# Designing a minibinder against an Anaerolineae nucleotidyltransferase domain-containing protein

The target is a nucleotidyltransferase domain-containing protein from Anaerolineae.

Target sequence: MSIVERWQRFEKLPADIRQNLEKLVPLFEEKGVLLAYLFGSLSRHQPGNDVDIAILTRAEPVFRLRATISNILGTERVDLVDLHNAPPILRFEILCSGQLLYAVDEMTQEQFELASLHLYRDTAPLRRQQELYLRERMGSWLSEKKASNSA

Starting binder sequence: SARARRRIREIAEQARAVFRSFGYDRVEIIDEEDSIIVDVAPVNGVAFAIQLFEDGTAETGVRPPDGSPSFVMQSADEVPDWAEFELELAQ

Modelled complex:
């Protein structure tokens, strides 16, 4: 059982949560954030109780940002992912269905996204081989990825 | 692997020591198949949880007195520093 499953609570997000996301930009600039993405249900315009944010920093550990982000957004239901340590499939899901909140420059964004796509493809052989054995090639792969990224 | 398991157990013990130094005396370390969980019972309504994975990542949680927890996915190696930082905020 994961620690998330051990701790269950529901709290509605503030009505102005999406406006407050824009207020994160000065914090990201001050703290040396390179990239930040909103992902999860909020990025897909679906009802949800969590704000899921993925962050790539130059120096500041991502955990140091949690409390300030929570204060700016007006909710404690802020789940953070350090993109340095995110698994390839999660990085890919964030790129496919997430919403960019901040990039320090376009080159940094492009390099990270390309590297993440290459890593996902390079680690896909086992996943693809199992799926292709049970399913038709290409079509099933694309349909399954769209469904995973929409969840 | 045995090396990965030893490493995350060392980190779990370091985290337990940090929690105890801030008065969180009830810390349970639970072995899971590919992870170790550190479950920290609340003091003054603030509780903590850590899950350390053998792949070198960790998920860390803080539950404030109002019961609305937050989670961070980070490097397992950052967990002792994370614990100290969150405990200082909770003071």
């Amino acid at each position: 059982m994961s620690i998330v499953e051990r701790w269950q609570r529901f709290e509605k997000l503030p009505a102005d949560i999406r406006q407050n996301l824009e207020k994160l930009v000065p914090l990201f600039e001050e703290k040396g954030v390179l990239l930040a993405y909103l992902f999860g249900s909020l990025s897909r315009h679906q009802p949800g109780n969590d704000v899921d944010i993925a962050i790539l920093t130059r120096a500041e550990p991502v955990f140091r940002l949690r409390a300030t982000i929570s204060n700016i957004l007006g909710t404690e239901r802020v789940d953070l992912v350090d993109l340095h340590n995110a698994p390839p499939i999660l990085r890919f899901e964030i790129l496919c269905s997430g919403q960019l909140l901040y990039a320090v420059d376009e080159m940094t964004q492009e390099q990270f996204e390309l590297a993440s796509l290459h890593l996902y493809r390079d680690t896909a052989p086992l996943r693809r081989q199992q799926e292709l054995y049970l399913r038709e090639r290409m079509g099933s792969w694309l349909s399954e990825k769209k469904a995973s990224n929409s969840a | 692997s045995a090396r990965a398991r030893r490493r995350i157990r060392e980190i779990a013990e370091q985290a337990r020591a940090v929690f105890r130094s801030f008065g969180y005396d009830r810390v349970e370390i639970i072995d899971e198949e590919d992870s170790i969980i550190v479950d920290v019972a609340p003091v003054n309504g603030v509780a903590f949880a850590i899950q350390l994975f053998e792949d070198g990542t960790a998920e860390t949680g803080v539950r404030p007195p109002d019961g609305s927890p937050s989670f961070v996915m980070q490097s397992a190696d950052e967990v002792p520093d994370w614990a100290e930082f969150e405990l200082e905020l909770a003071q």

All structures and binding effects here are computed rather than measured, so they may be mistaken.

## The second helix and its neighbouring strand

The first variant changes binder methionine 73 to tyrosine in the fifth strand and glutamate 78 to tyrosine in the second helix. Predicted affinity falls sharply. In the starting design, Met73 pairs its backbone with target Leu80 and Asp82 and rests against target Val81, while Glu78 lies against target Phe63. The variant cannot be placed reliably on the target, so its new contacts are unknown.

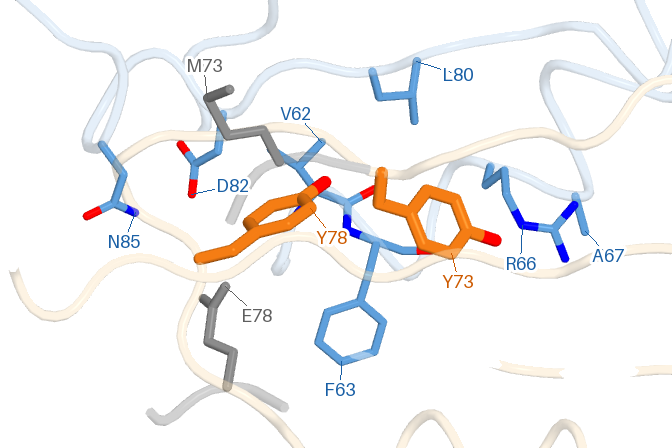
Methionine 73 to tyrosine and glutamate 78 to tyrosine, with old side chains in gray, new ones in orange and target residues, including Phe63, Leu80 and Asp82, in blue. Dashes in these pictures mark polar contacts in a single prediction; the discussion ignores those that don't recur across predictions.

Changing binder glutamate 78 to arginine and aspartate 81 to asparagine has a strongly negative predicted effect. Glu78 sits near the like charge of target Asp82, and Asp81 only grazes target Phe63. Arginine could in principle turn repulsion into attraction, but no dependable binding arrangement emerges for this pair of replacements.

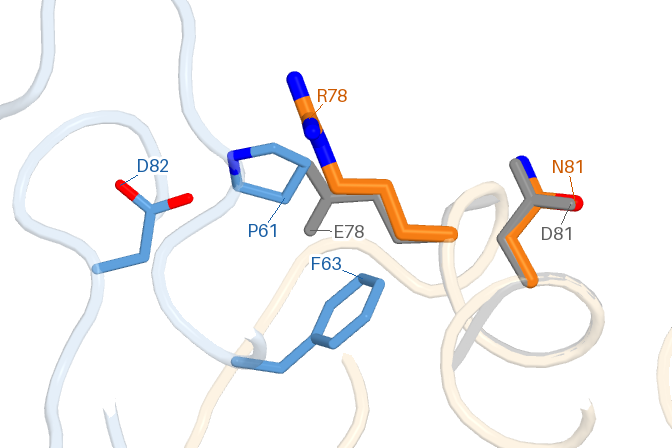
Glutamate 78 to arginine and aspartate 81 to asparagine, with target Pro61, Phe63 and Asp82.

On its own, binder glutamate 78 to tyrosine is predicted to be severely damaging. The complex again becomes uncertain, so this replacement could account for the first result without any help from position 73. The space beside target Phe63 may suit a flexible side chain better than a bulky ring.

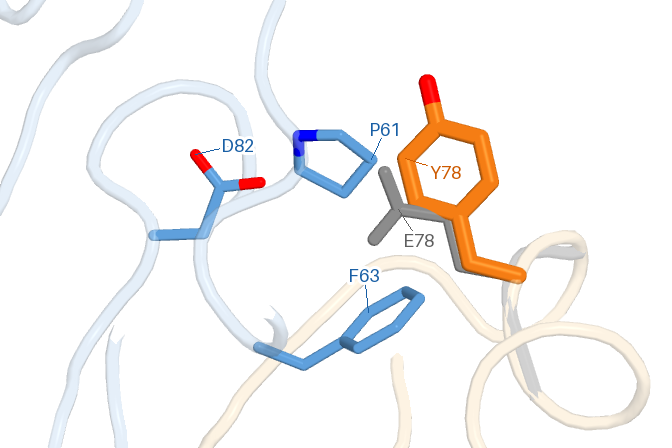
Glutamate 78 to tyrosine, with target Pro61, Phe63 and Asp82.

## The sheet and its margins

With binder aspartate 34 changed to methionine, predicted affinity drops far below that of the starting design. This loop residue has no lasting contact with the target, and the variant has no reliable placement, so contacts do not explain the loss. Aspartate often stabilizes turns, which makes an effect on the binder's own shape possible.

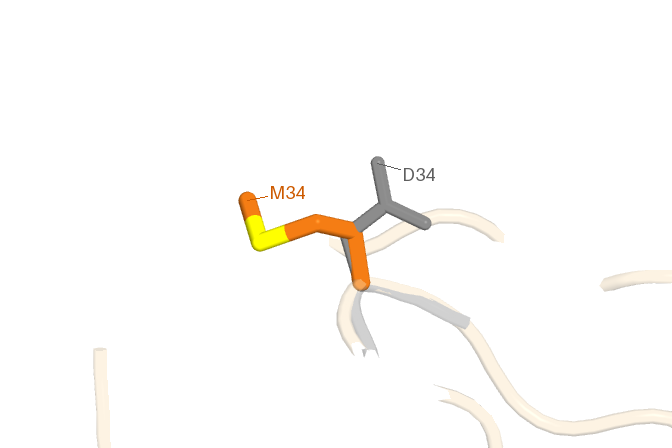
Aspartate 34 to methionine, with no target residue near enough to be drawn.

In the binder's third strand, isoleucine 50 to valine is predicted to be tolerated, with little change. Either side chain only brushes target Ile3, which may be why shortening it costs so little. Binder Gln51 gains packing against that same residue, but the replacement is not kept.

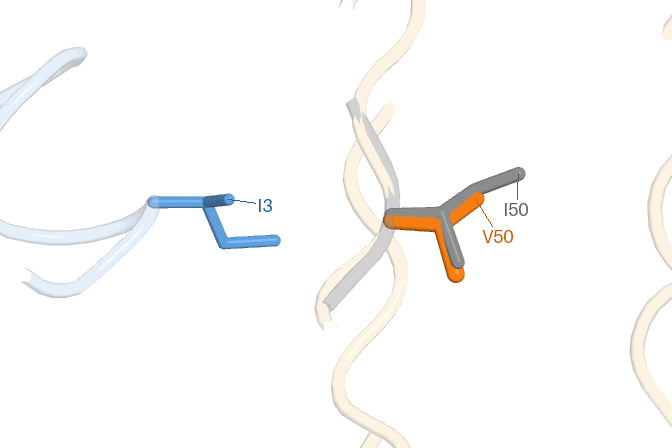
Isoleucine 50 to valine, with target Ile3.

The next variant changes binder phenylalanine 71 to leucine and valine 72 to isoleucine, and the predicted effect is strongly negative. Phe71 originally nestles against target Ile3, Val4, Trp7 and Asp79, with backbone hydrogen bonds to target Asp79 and Leu80. Val72 meets target Phe63, Arg66 and Leu80. Although the new residues are still hydrophobic, no convincing complex results. Shape may matter here, but the two effects cannot be separated.

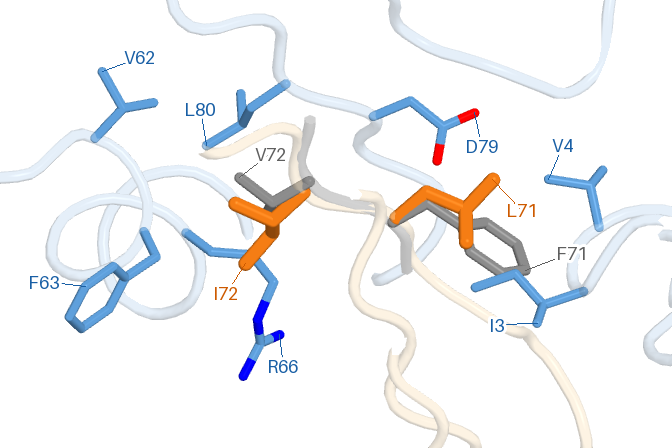
Phenylalanine 71 to leucine and valine 72 to isoleucine, with target Ile3, Val4, Phe63 and Leu80.

Changing glutamate 32 to valine in the binder's first strand leaves predicted affinity about the same. Glu32 makes only glancing contact with target Met1, and valine makes no persistent contact, so there is apparently little to lose. The starting design remains the best design so far.

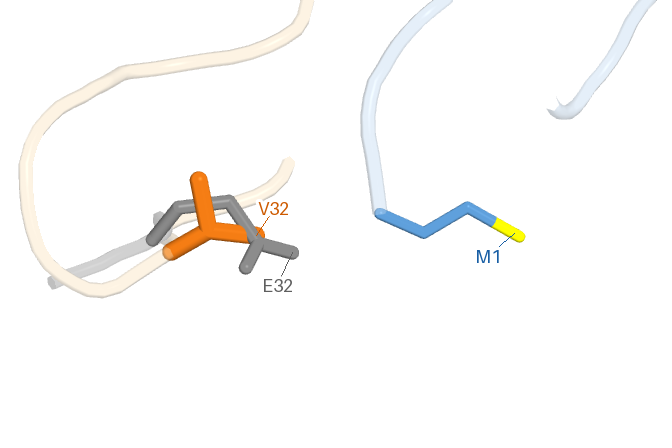
Glutamate 32 to valine, with target Met1.

Binder threonine 57 to serine, combined with serine 75 to tyrosine, is predicted to be very damaging. The original residues, in the fourth and fifth strands, both just reach target Asn85. The variant's position on the target is unresolved. Crowding by tyrosine is plausible, but so is a cost from losing threonine, which favors strands.

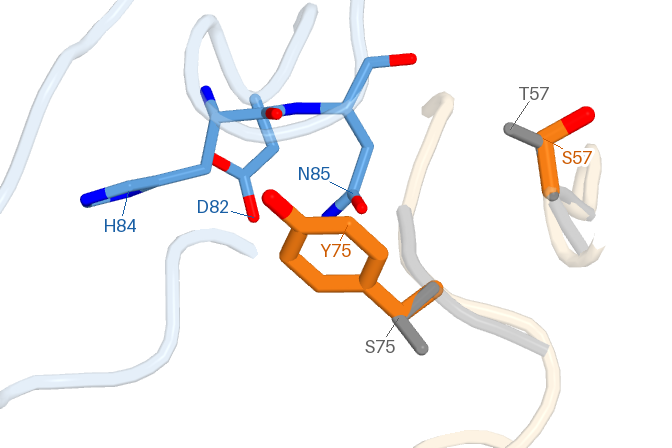
Threonine 57 to serine and serine 75 to tyrosine, with target Asp82, His84 and Asn85.

When binder proline 64 to alanine accompanies phenylalanine 71 to leucine, predicted affinity falls steeply. Pro64, in the fourth strand, only skims target Glu76, whereas Phe71 is well embedded in the interface. Both variants containing Leu71 lack a trustworthy placement, which casts suspicion on leucine without isolating it.

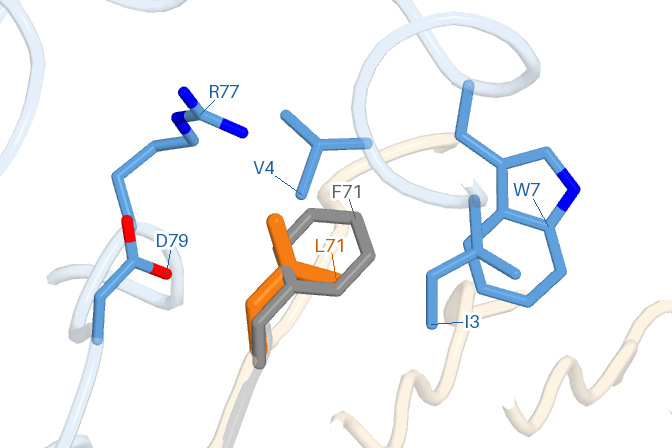
Phenylalanine 71 to leucine, with target Ile3, Val4, Trp7 and Asp79.

## Around target Arg66

For glutamate 86 to tyrosine, in the binder's second helix, the predicted effect is large and negative. Glu86 forms a salt bridge with target Arg66. Tyrosine instead hydrogen-bonds to that arginine and to the backbone of target Phe63, against which it also packs. Meanwhile, binder Ser70 loses its hydrogen bond to the backbone of target Glu76, and binder Val72 loses its packing with target Arg66. The neutral ring's new contacts apparently cannot make up for the charge pair and these nearby losses.

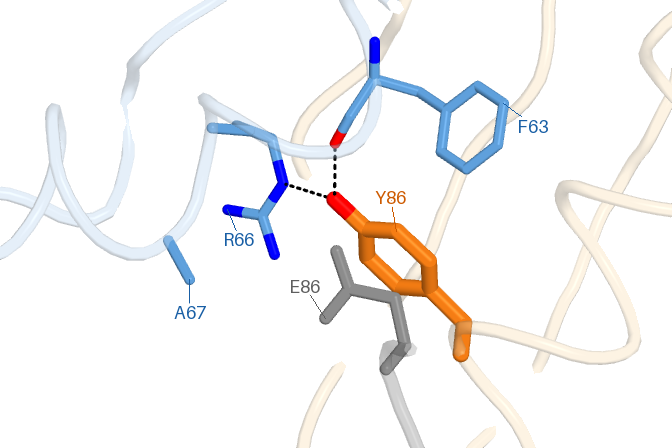
Glutamate 86 to tyrosine, with target Phe63, Arg66 and Ala67.

Changing binder proline 69 to glutamine and serine 70 to arginine is predicted to be highly damaging. Pro69 lies against target Trp7 and Arg9, while Ser70 touches target Arg66 and bonds to the backbone of target Glu76. The variant sits differently on the target: Gln69 retains the Trp7 contact, and Arg70 finds no stable partner. Repulsion from target Arg66 could contribute, though neither replacement is tested alone.

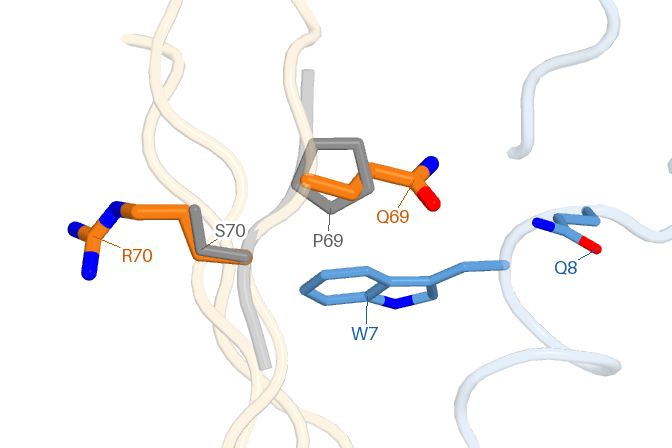
Proline 69 to glutamine and serine 70 to arginine, with target Trp7 and Gln8.

## The strand pairing and the sheet face

With binder methionine 73 changed to arginine, predicted affinity rises. Arginine preserves the backbone pairing with target Leu80 and Asp82 and the packing against target Val81, probably because its long hydrocarbon stem can stand in for methionine.

The contacts change elsewhere. Binder Ser68 and Ser75 gain backbone hydrogen bonds to target Glu76 and Asn85, respectively. Binder Asp39 loses its salt bridge with target Arg6, and binder Ser70 lets go of target Arg66 and Glu76. The benefit may therefore come from a shift in how the binder sits. Arg73 is carried forward in the best design so far.

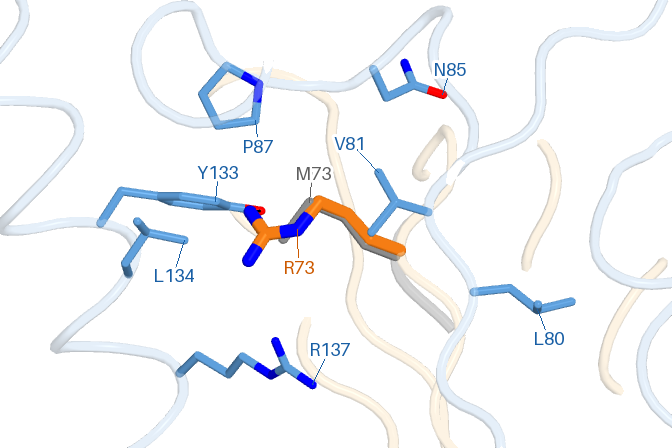
Methionine 73 to arginine, with target Leu80, Val81, Asn85 and Tyr133.

On this background, binder glutamate 32 to lysine together with glutamine 51 to arginine has a strongly negative predicted effect. Neither original residue now holds a steady contact with the target, and the variant has no dependable placement. Both replacements make the sheet more positive, but the contacts leave the result unexplained.

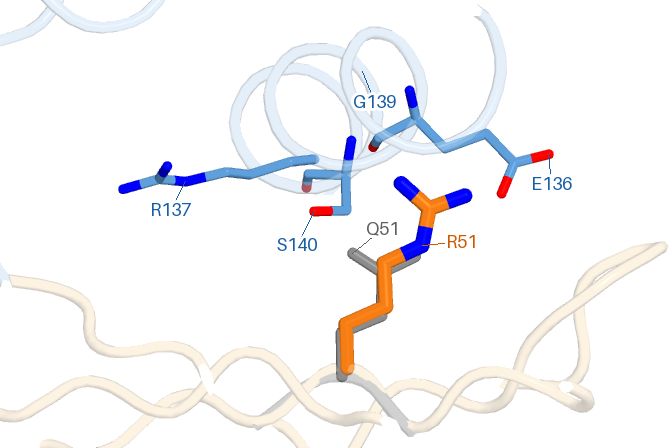
Glutamine 51 to arginine, with target Glu136, Arg137, Gly139 and Ser140.

Shortening binder glutamate 59 to aspartate makes predicted affinity fall sharply. This fourth-strand residue touches target Ile3 in the starting design but has no regular partner in the best design so far. With the variant's complex uncertain, contacts offer no explanation, although aspartate's poorer fit to strands might play a part.

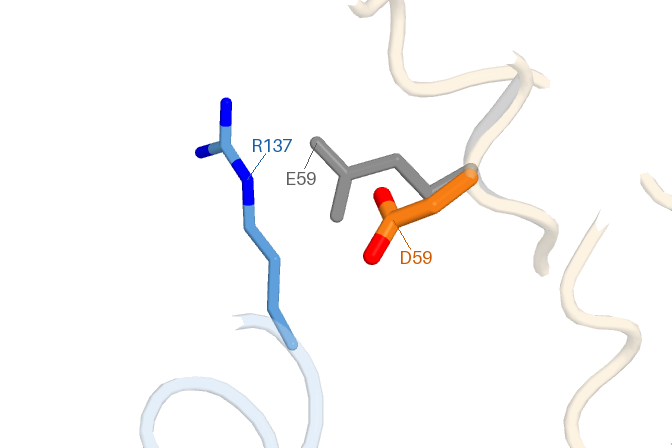
Glutamate 59 to aspartate, with target Arg137.

## Along the edge strand

Binder proline 64 to glutamine, together with proline 69 to alanine, is predicted to be advantageous. Gln64 rests against target Glu76 as proline does, while Ala69 extends a faint contact with target Glu76 to Arg77, Val78 and Asp79. Binder Phe71 gains backbone pairing with target Val78, and binder Ser70 regains packing with target Arg66, although binder Ser68 loses its bond to target Glu76.

Proline restricts the backbone and cannot donate a backbone hydrogen bond, so removing it may let the strand pair further along the target. The credit belongs to the two replacements jointly, and both join Arg73 in the best design so far.

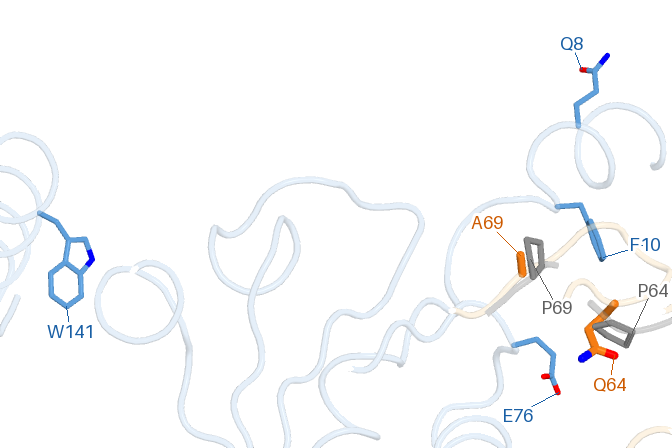
Proline 64 to glutamine and proline 69 to alanine, with target Gln8, Phe10, Glu76 and Trp141.

For binder serine 75 to isoleucine with glutamate 78 to alanine, the predicted effect is strongly negative. Ser75 makes a backbone hydrogen bond to target Asn85, and Glu78 still leans on target Phe63. The variant cannot be positioned with confidence, and either replacement could be responsible. Once again, a variant that removes the like charge near target Asp82 fares poorly.

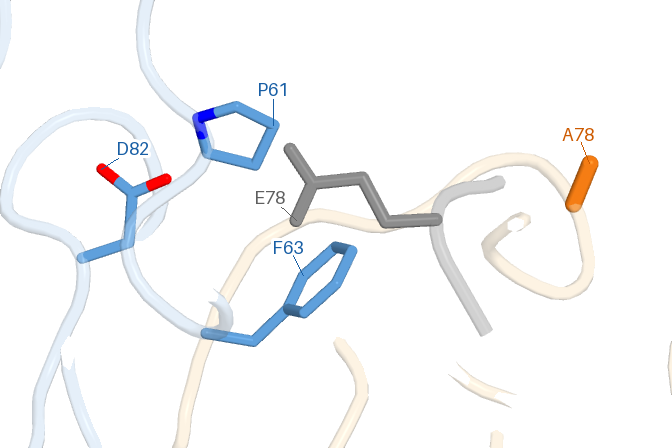
Glutamate 78 to alanine, with target Pro61, Phe63 and Asp82.

When binder serine 70 changes to threonine and phenylalanine 71 to asparagine, predicted affinity falls. Thr70 stays against target Arg66 and adds a hydrogen bond to the backbone of target Glu76. Asn71 keeps the backbone pairing with target Val78 and Leu80 and hydrogen-bonds to target Asp79, but no longer packs against it. Binder Glu86 gains packing with target Arg66, while binder Gln74 loses it with target Phe63. The ring's packing may be worth more than the new polar contacts, though the variant does not isolate it.

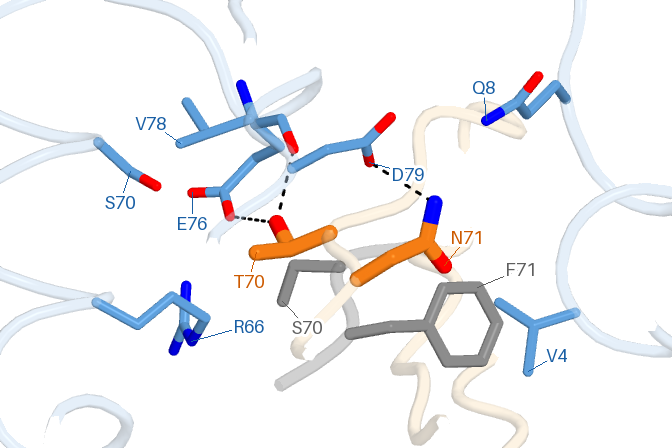
Serine 70 to threonine and phenylalanine 71 to asparagine, with target Arg66, Glu76, Val78 and Asp79.

Binder valine 72 to leucine is predicted to be tolerated, with no clear gain. Leucine keeps the hydrophobic contacts with target Phe63 and Leu80 and also reaches target Val62. Binder Ser70 gains a hydrogen bond to the backbone of target Val78 as binder Phe71 loses its own, and binder Asp81 takes over from Gln74 against target Phe63. Binder Asp66 also approaches the like charge of target Glu11. These changes appear to cancel, and Val72 is retained.

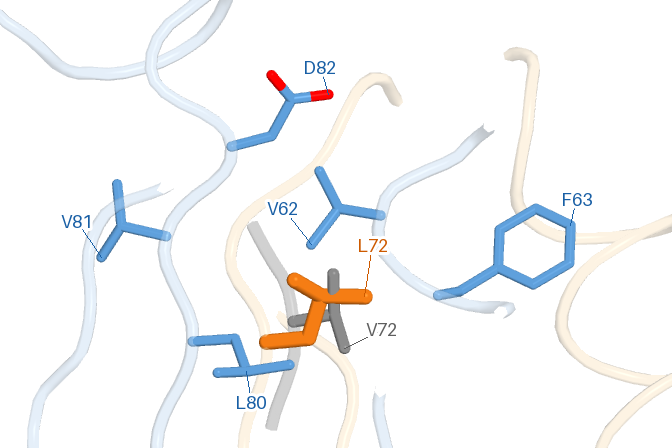
Valine 72 to leucine, with target Val62, Phe63 and Leu80.

## The interface as a whole

The best design overall carries proline 64 to glutamine, proline 69 to alanine and methionine 73 to arginine. Its predicted affinity is far above that of the starting design, and its interface is modelled with confidence.

Final binder sequence: SARARRRIREIAEQARAVFRSFGYDRVEIIDEEDSIIVDVAPVNGVAFAIQLFEDGTAETGVRQPDGSASFVRQSADEVPDWAEFELELAQ

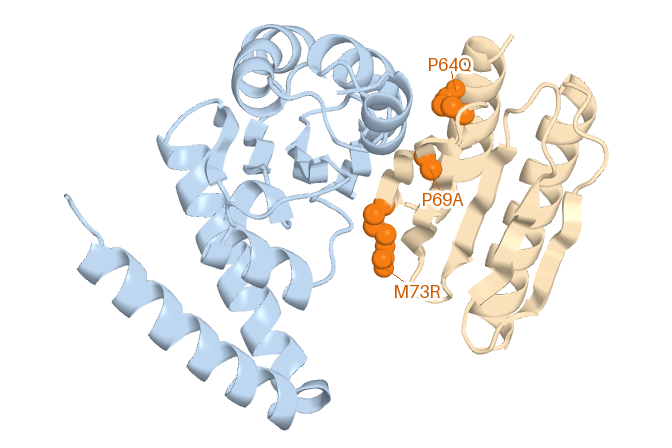
The final complex, with the target in pale blue, the binder in pale orange and the side chains that differ from the start as orange spheres.

The predictions favor a binder whose edge strand pairs, through the backbone at positions 71 and 73, with target Val78, Leu80 and Asp82, supported by a backbone hydrogen bond from binder Ser75 to target Asn85. Along this binder strand, they favor phenylalanine at 71, a hydrophobic valine or leucine at 72, and arginine over methionine at 73. Glutamine at 64 and alanine at 69, taken together, are preferred to prolines.

Target Phe63 is the centre of the modelled packing, surrounded by binder Val72, Gln74, Glu78 and the aromatic Trp82 and Phe85, although those rings are never varied. Beside this patch, the predictions favor glutamate at binder position 86 to pair with target Arg66.

In the binder, the predictions argue against tyrosine at 78 or 86 and, on the weaker evidence of combined replacements, against leucine or asparagine at 71, arginine at 70 and bulky residues at 75. They also favor keeping Asp34 and Glu59, where a replacement is predicted to be very damaging even though the original residue has no steady contact with the target.